# Substitutions in a nanobody directed at a TfoX N-terminal domain

A phenylalanine in a loop, with a glycine beside it, was the most distinctive residue of this site on a TfoX N-terminal domain-containing protein from unclassified Candidatus Gracilibacteria. The nearby strands carried further aromatic and aliphatic side chains, interspersed with lysines and an arginine.

Target sequence: MKNQFPAFLEYFYYDILRDEARFSVKKLFGEWGIFENDKIFAICHDGEIFFRKNKFLDQSQENQFFYFGKGKKVFLPYFRVDEDIFEDFELLEKYISASVENKI

Starting nanobody (VHH): QVKLQESGGGLVQPGESLTLSCAVSVRVTDSMVLGWYRQAPGKQREMVASIGGNGYADYLDSVKGRFTVSRDNTKNTVKLQMNSLKPEDTAIYYCNALDLSDPSGALYWGQGTQVTVSS

In silico complex, binder last:
Amino acid sequence: MKNQFPAFLEYFYYDILRDEARFSVKKLFGEWGIFENDKIFAICHDGEIFFRKNKFLDQSQENQFFYFGKGKKVFLPYFRVDEDIFEDFELLEKYISASVENKI
Amino acid sequence: QVKLQESGGGLVQPGESLTLSCAVSVRVTDSMVLGWYRQAPGKQREMVASIGGNGYADYLDSVKGRFTVSRDNTKNTVKLQMNSLKPEDTAIYYCNALDLSDPSGALYWGQGTQVTVSS
Repeated sequence: MKNQFPAFLEYFYYDILRDEARFSVKKLFGEWGIFENDKIFAICHDGEIFFRKNKFLDQSQENQFFYFGKGKKVFLPYFRVDEDIFEDFELLEKYISASVENKI
Repeated sequence: QVKLQESGGGLVQPGESLTLSCAVSVRVTDSMVLGWYRQAPGKQREMVASIGGNGYADYLDSVKGRFTVSRDNTKNTVKLQMNSLKPEDTAIYYCNALDLSDPSGALYWGQGTQVTVSS
């Protein structure tokens, strides 16, 4: 059976994260959730990655992930990240840790 | 804490049907994604079905057309209707829940219910 990963998610998971013992992806309500050890830290939607709220993110509403529930937008605490962080492993790790450990 | 309790598993013959049910210990809201996973001996746990608060459902390709996931927020339950069961569907089935609005981001799992389809 083929995995039906979007091309960008396949790149992010296998080439950027590159640690299947630590990370996993799960399909959620038509989108893809990205997890570290059963804690979701990001959603992949339409070729973009939204990280769970942390202090490094631009938390403006234009960057905030939403879906439609009964014709209305339902905003979730996930925000679009600057793609530049994917090229900087130390910075990416800071973002991931902040999203996973920002549980309060 | 969210506690999940599966029921409805058992031993059946190929072609028969089963309905799994999962009771969720907290109020089920539209920000919650509920799902069913399964794990056969020696294999990795795999998603079988997932359903969001908007009613959108995702399925494993090999069960599409045979399995239907549904949720009832007023009864705090998620169900999996399994029709046309095959020996390949033999596994422990786990309910899970994720509240996308929960600051913890934690994914909660039930303890599982065995489904065995005899060959």

All structures were computed, and every binding outcome was inferred from them without measurement. Residues were numbered sequentially along each chain, without an antibody numbering scheme. Each mutant was built on and compared with the reference, the best design up to that point, which was initially the starting nanobody.

## D58K

Under D58K, predicted affinity for the target fell sharply. In the binder's CDR2, D58 had formed a salt bridge with target K27 and hydrogen bonds to the backbone of F29 and G30. The lysine merely rested against F29. It could not accept hydrogen bonds and brought a like charge toward K27, which probably explained the loss.

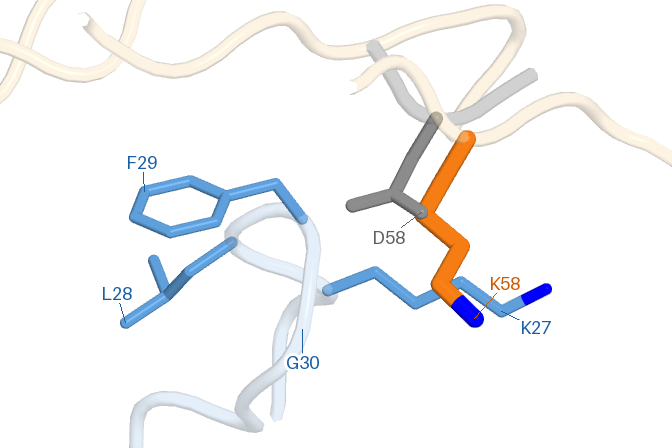
Binder D58K beside target K27, L28, F29 and G30, with the old side chain in gray, the new one in orange and target residues in blue. These views use one predicted model apiece and draw its polar contacts as dashes; some don't hold up in repeat predictions, and the text doesn't count them.

## D58Y

D58Y weakened predicted binding. The tyrosine lay against target K27, F29 and G30 but reproduced none of the aspartate's polar bonds, and binder Y56 lost its contact with F29 and G30. Aromatic bulk appeared to be a poor exchange for the carboxylate.

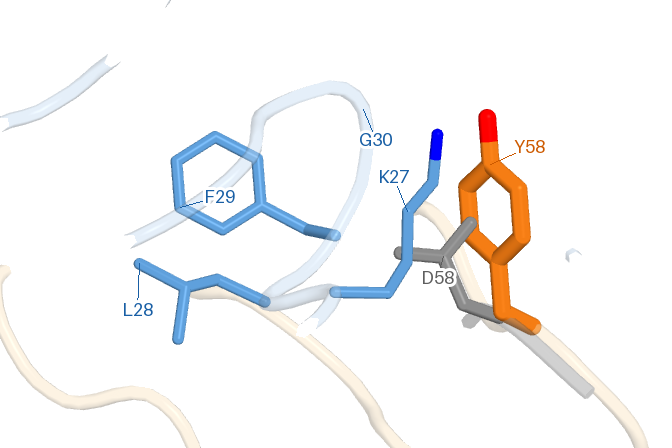
Binder D58Y with target K27, L28, F29 and G30.

## N54L, L98F and S101W

Owing to N54L, L98F and S101W together, the modelled complex weakened greatly. In the reference, N54 of CDR2 had rested on target Y67, while in CDR3, L98 had met F35 and I40 and S101 had grazed R52 and P77. The mutant could not be placed reliably on the target, and no single substitution could be blamed.

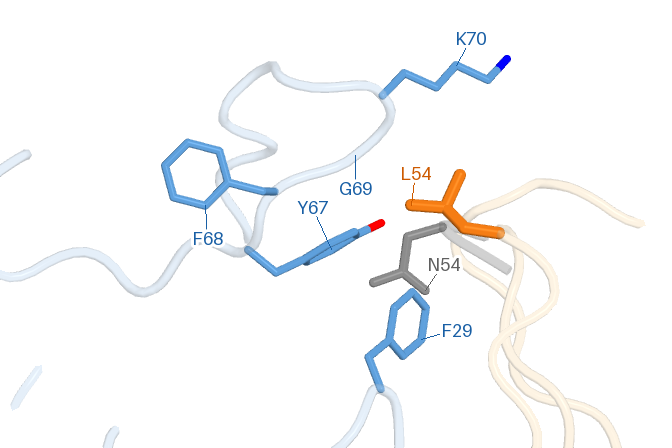
Binder N54L, one of the three substitutions, with target F29, Y67, F68, G69 and K70.

## G52D

G52D, when placed in the reference, seemed unfavorable to predicted binding. The CDR2 glycine had only brushed target F29, whereas the aspartate pressed against it and hydrogen-bonded to its backbone. However, binder D58 lost its bonds to the F29 and G30 backbone, suggesting that the new side chain had disrupted a better arrangement.

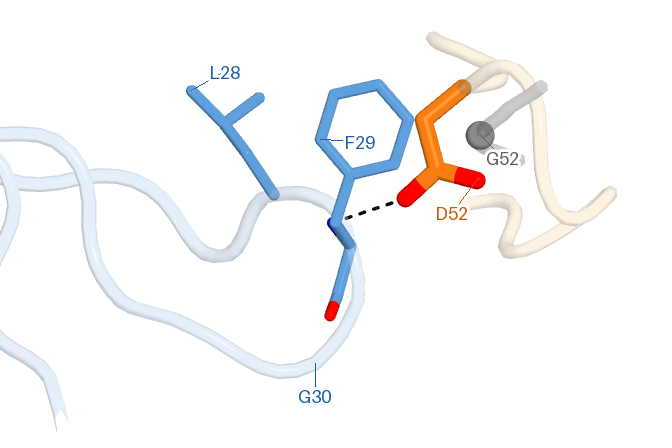
Binder G52D with target L28, F29 and G30.

## G105N

Against the reference, G105N was predicted to yield a better binder. The CDR3 glycine had offered only a backbone hydrogen bond to target I40. Asparagine kept it, lay against K39 and R52, and added hydrogen bonds to R52 and the backbone of I40 and S99. An amide can both donate and accept such bonds, which plausibly suited this polar patch. The mutant became the reference.

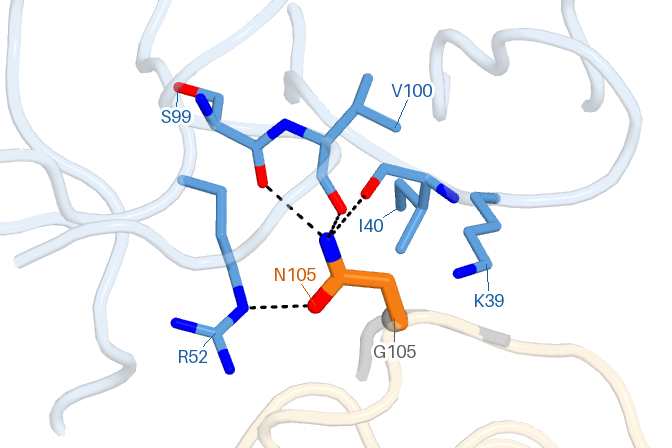
Binder G105N with target K39, I40, R52, S99 and V100.

## D58W

Under D58W, computed affinity went down. Tryptophan stayed against target K27 but gave up the salt bridge and the hydrogen bonds to the F29 and G30 backbone. Binder N54 also lost a bond to the F29 backbone. As with tyrosine, a large ring apparently could not make up for the polar interactions.

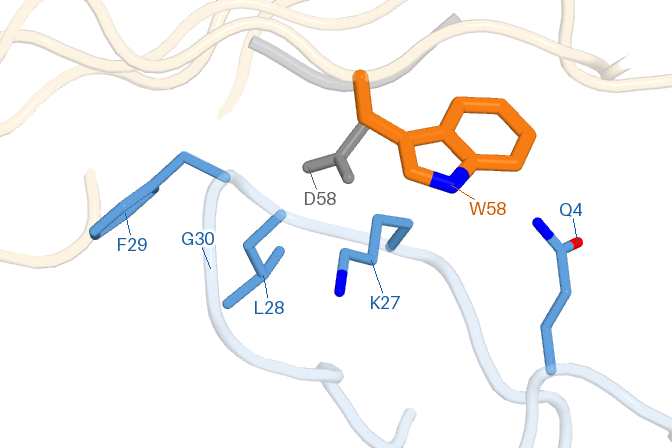
Binder D58W with target Q4, K27, L28, F29 and G30.

## S104D

S104D improved predicted binding and was carried forward. In CDR3, the serine had been in marginal contact with target K39, and the aspartate was similarly loose beside R52 and K103. Binder P103 gained a backbone hydrogen bond to R52 and a contact with I104, although P103 and N105 lost other bonds. A negative charge among basic residues may have helped, but the contacts alone did not settle the cause.

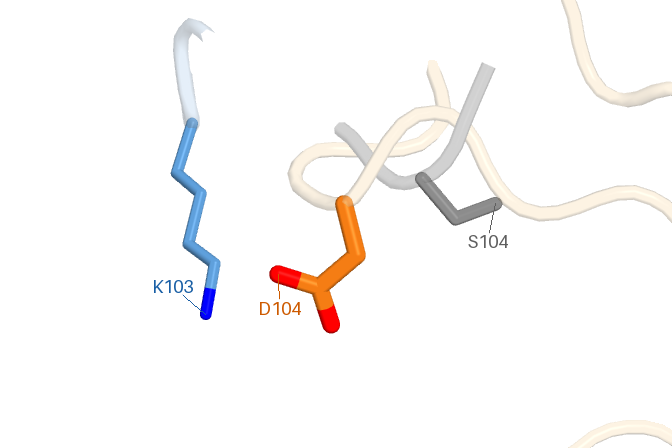
Binder S104D with target K103.

## Y56I

With Y56I, the modelled complex remained about as strong as before, and the reference was retained. The CDR2 tyrosine had covered target F29 and G30, while isoleucine reached only F29. A hydrophobic contact with the phenylalanine therefore seemed sufficient here.

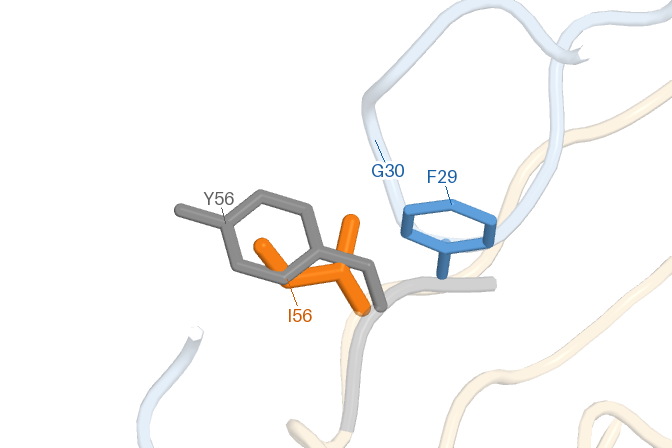
Binder Y56I with target F29 and G30.

## G53N

Introduced into the reference, G53N appeared highly unfavorable to predicted binding. The CDR2 glycine had skimmed target Y67, F68 and G69, and asparagine made equally faint contact with Y67, G69 and K70. These contacts did not explain the decline, although the loop may have needed glycine's conformational freedom.

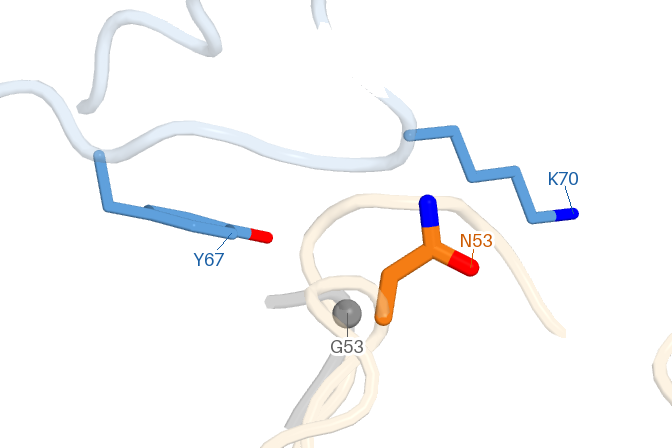
Binder G53N with target Y67 and K70.

## D58I

Relative to the reference, D58I was predicted to give a much poorer binder. Isoleucine touched target K27 and F29, but its hydrocarbon side chain could not bond to the F29 and G30 backbone, and binder N54 again lost its bond to F29. Every replacement of D58 had removed its backbone-directed hydrogen bonds, making them a likely common cause of the losses.

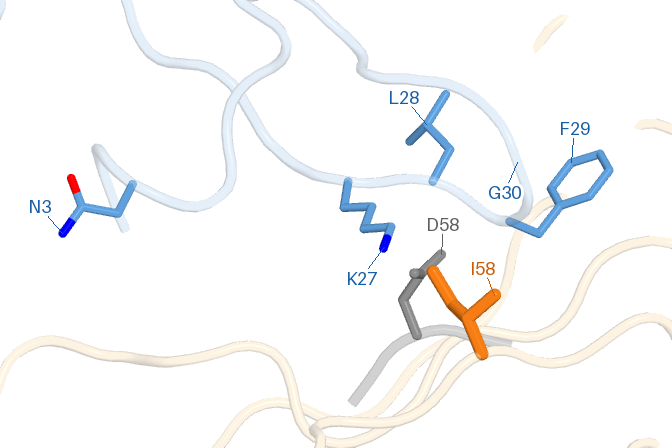
Binder D58I with target N3, K27, L28, F29 and G30.

## G53S, L100G and D102E

Under G53S, L100G and D102E combined, expected affinity dropped steeply. Binder G53 had bordered target Y67 to G69, L100 in CDR3 had nestled among F29, Y67, L76 and Y78, and the D102 backbone had bonded to R52. No dependable binding arrangement emerged for the mutant. Removing the leucine side chain was a plausible cause, but its effect was not isolated.

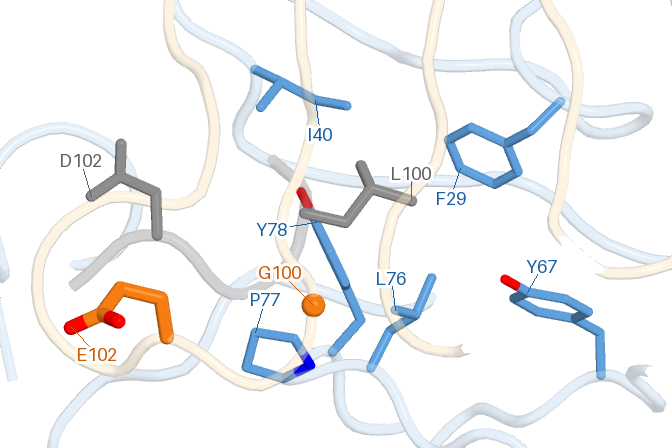
Binder L100G and D102E with target F29, I40, Y67, L76, P77 and Y78.

## S50Q

S50Q greatly weakened computed binding. Both serine and glutamine lay against target L28 at this CDR2 position, and binder L98 gained a contact with L28 as well. The contacts left the result unexplained, though the longer polar side chain may have fitted poorly beside the leucine.

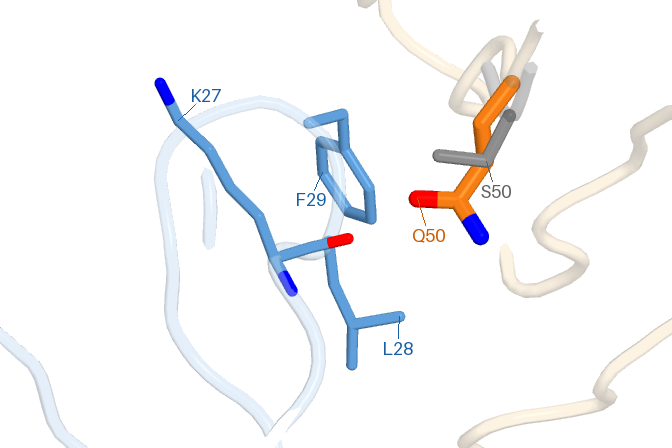
Binder S50Q with target K27, L28 and F29.

## L100K

Owing to L100K, the predicted complex became much weaker. Lysine retained target L76, reached L28 and formed a salt bridge with E31, but abandoned the aromatic residues F29, Y67 and Y78. Binder D30 and N54 also lost their hold on Y67. The new ion pair apparently could not compensate for placing a charge in a hydrophobic cluster.

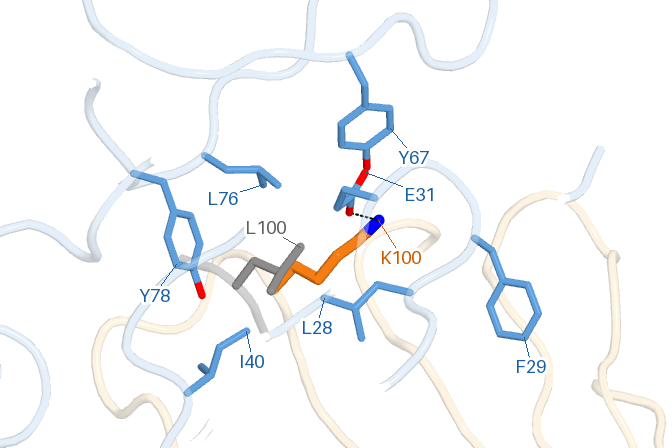
Binder L100K with target L28, F29, E31, I40, Y67, L76 and Y78.

## M32W, S101A and L107Q

Added together to the reference, M32W, S101A and L107Q seemed favorable to predicted binding, and all were carried forward. In CDR1, W32 only grazed target Y67, as methionine had. In CDR3, A101 settled against P77, which serine had scarcely reached, and Q107 replaced leucine's contact with D38 by a hydrogen bond to its backbone. Both CDR3 changes made chemical sense, but the gain could not be assigned to any one substitution.

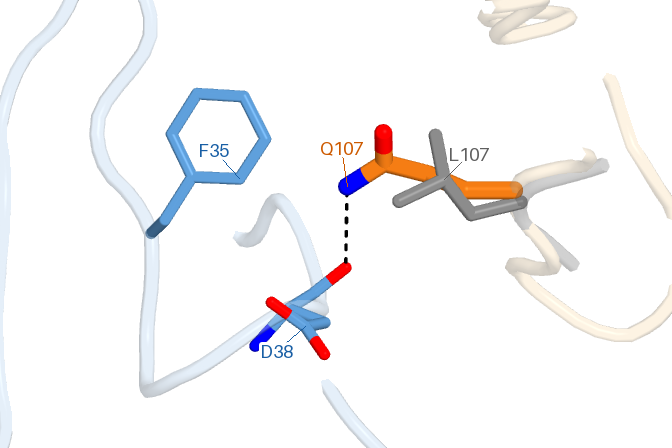
Binder L107Q, one of the three substitutions, with target F35 and D38.

## G53S, N54K and L98F

Against the reference, G53S, N54K and L98F were predicted to produce a far poorer binder. Binder F98 kept leucine's contacts with target F35 and I40, and S53 met F29. K54, however, found no stable partner, whereas asparagine had rested on Y67 and bonded to the F29 backbone. The nanobody shifted on the target, and its D30, V33 and D58 lost contacts. Disruption of CDR2 was a possible cause, although the substitutions were not separated.

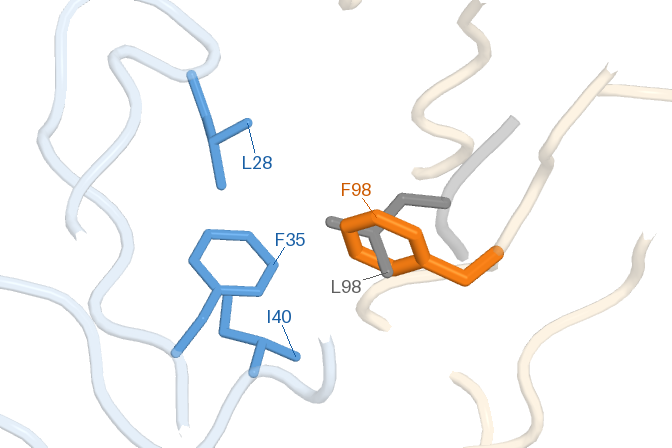
Binder L98F, one of the three substitutions, with target L28, F35 and I40.

## D30M, G52V and N105S

Under D30M, G52V and N105S, modelled affinity declined steeply. Binder M30 in CDR1 preserved the backbone bond to target Y67 and added contact with G69 and V74, while V52 pressed against F29 and Y67. S105 kept only a backbone bond to I40, losing asparagine's wider network. Binder N54 and D58 both lost their bonds to the F29 backbone. The echo of G52D suggested crowding at position 52, but N105S or D30M may also have contributed.

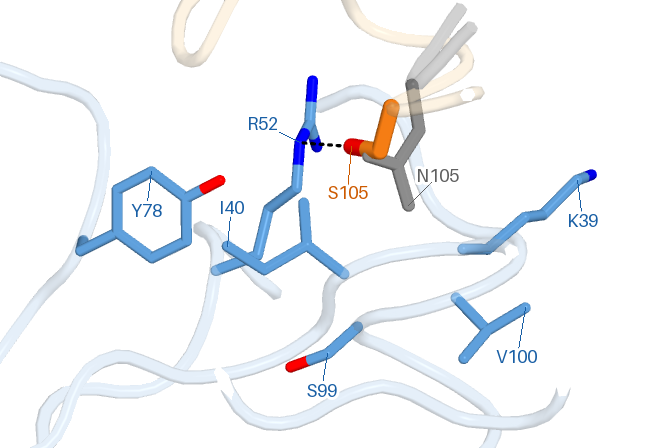
Binder N105S, one of the three substitutions, with target K39, I40, R52, Y78, S99 and V100.

## The resulting design and the preferences of the site

The best design carried M32W, S101A, S104D, G105N and L107Q. It was predicted to bind far better than the starting nanobody, and its interface was modelled with confidence.

Final sequence: QVKLQESGGGLVQPGESLTLSCAVSVRVTDSWVLGWYRQAPGKQREMVASIGGNGYADYLDSVKGRFTVSRDNTKNTVKLQMNSLKPEDTAIYYCNALDLADPDNAQYWGQGTQVTVSS

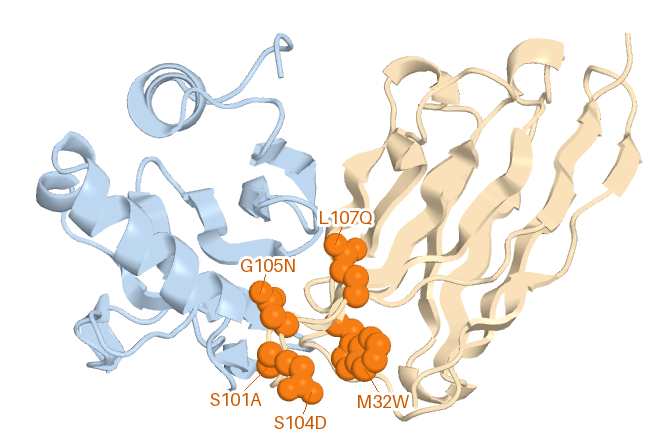
The whole final complex, with the target in pale blue, the binder in pale orange and side chains that differ from the start as orange spheres.

The predictions favored a binder that engaged both the ring and the backbone of target F29. In CDR2, this meant aspartate at 58, paired with target K27 and the F29 and G30 backbone, and a hydrophobic residue at 56, where tyrosine and isoleucine served about equally. N54 linked target F29 and Y67, although it was never varied alone.

In CDR3, the models favored leucine at 100 among target F29, Y67, L76 and Y78, with L98 covering F35 and I40. Polar residues suited the adjoining basic surface: N105 bonded to the backbone of target I40 and V100, and D104 formed a salt bridge with K103 in the final model. W32, A101 and Q107 were supported only as a group.

The predictions argued against positive, aromatic or aliphatic replacements at 58, lysine at 100, glutamine at 50, and side chains in place of the glycines at 52 and 53. New contacts were generally a poor trade when they cost the hydrogen bonds to the target's F29 and G30 loop.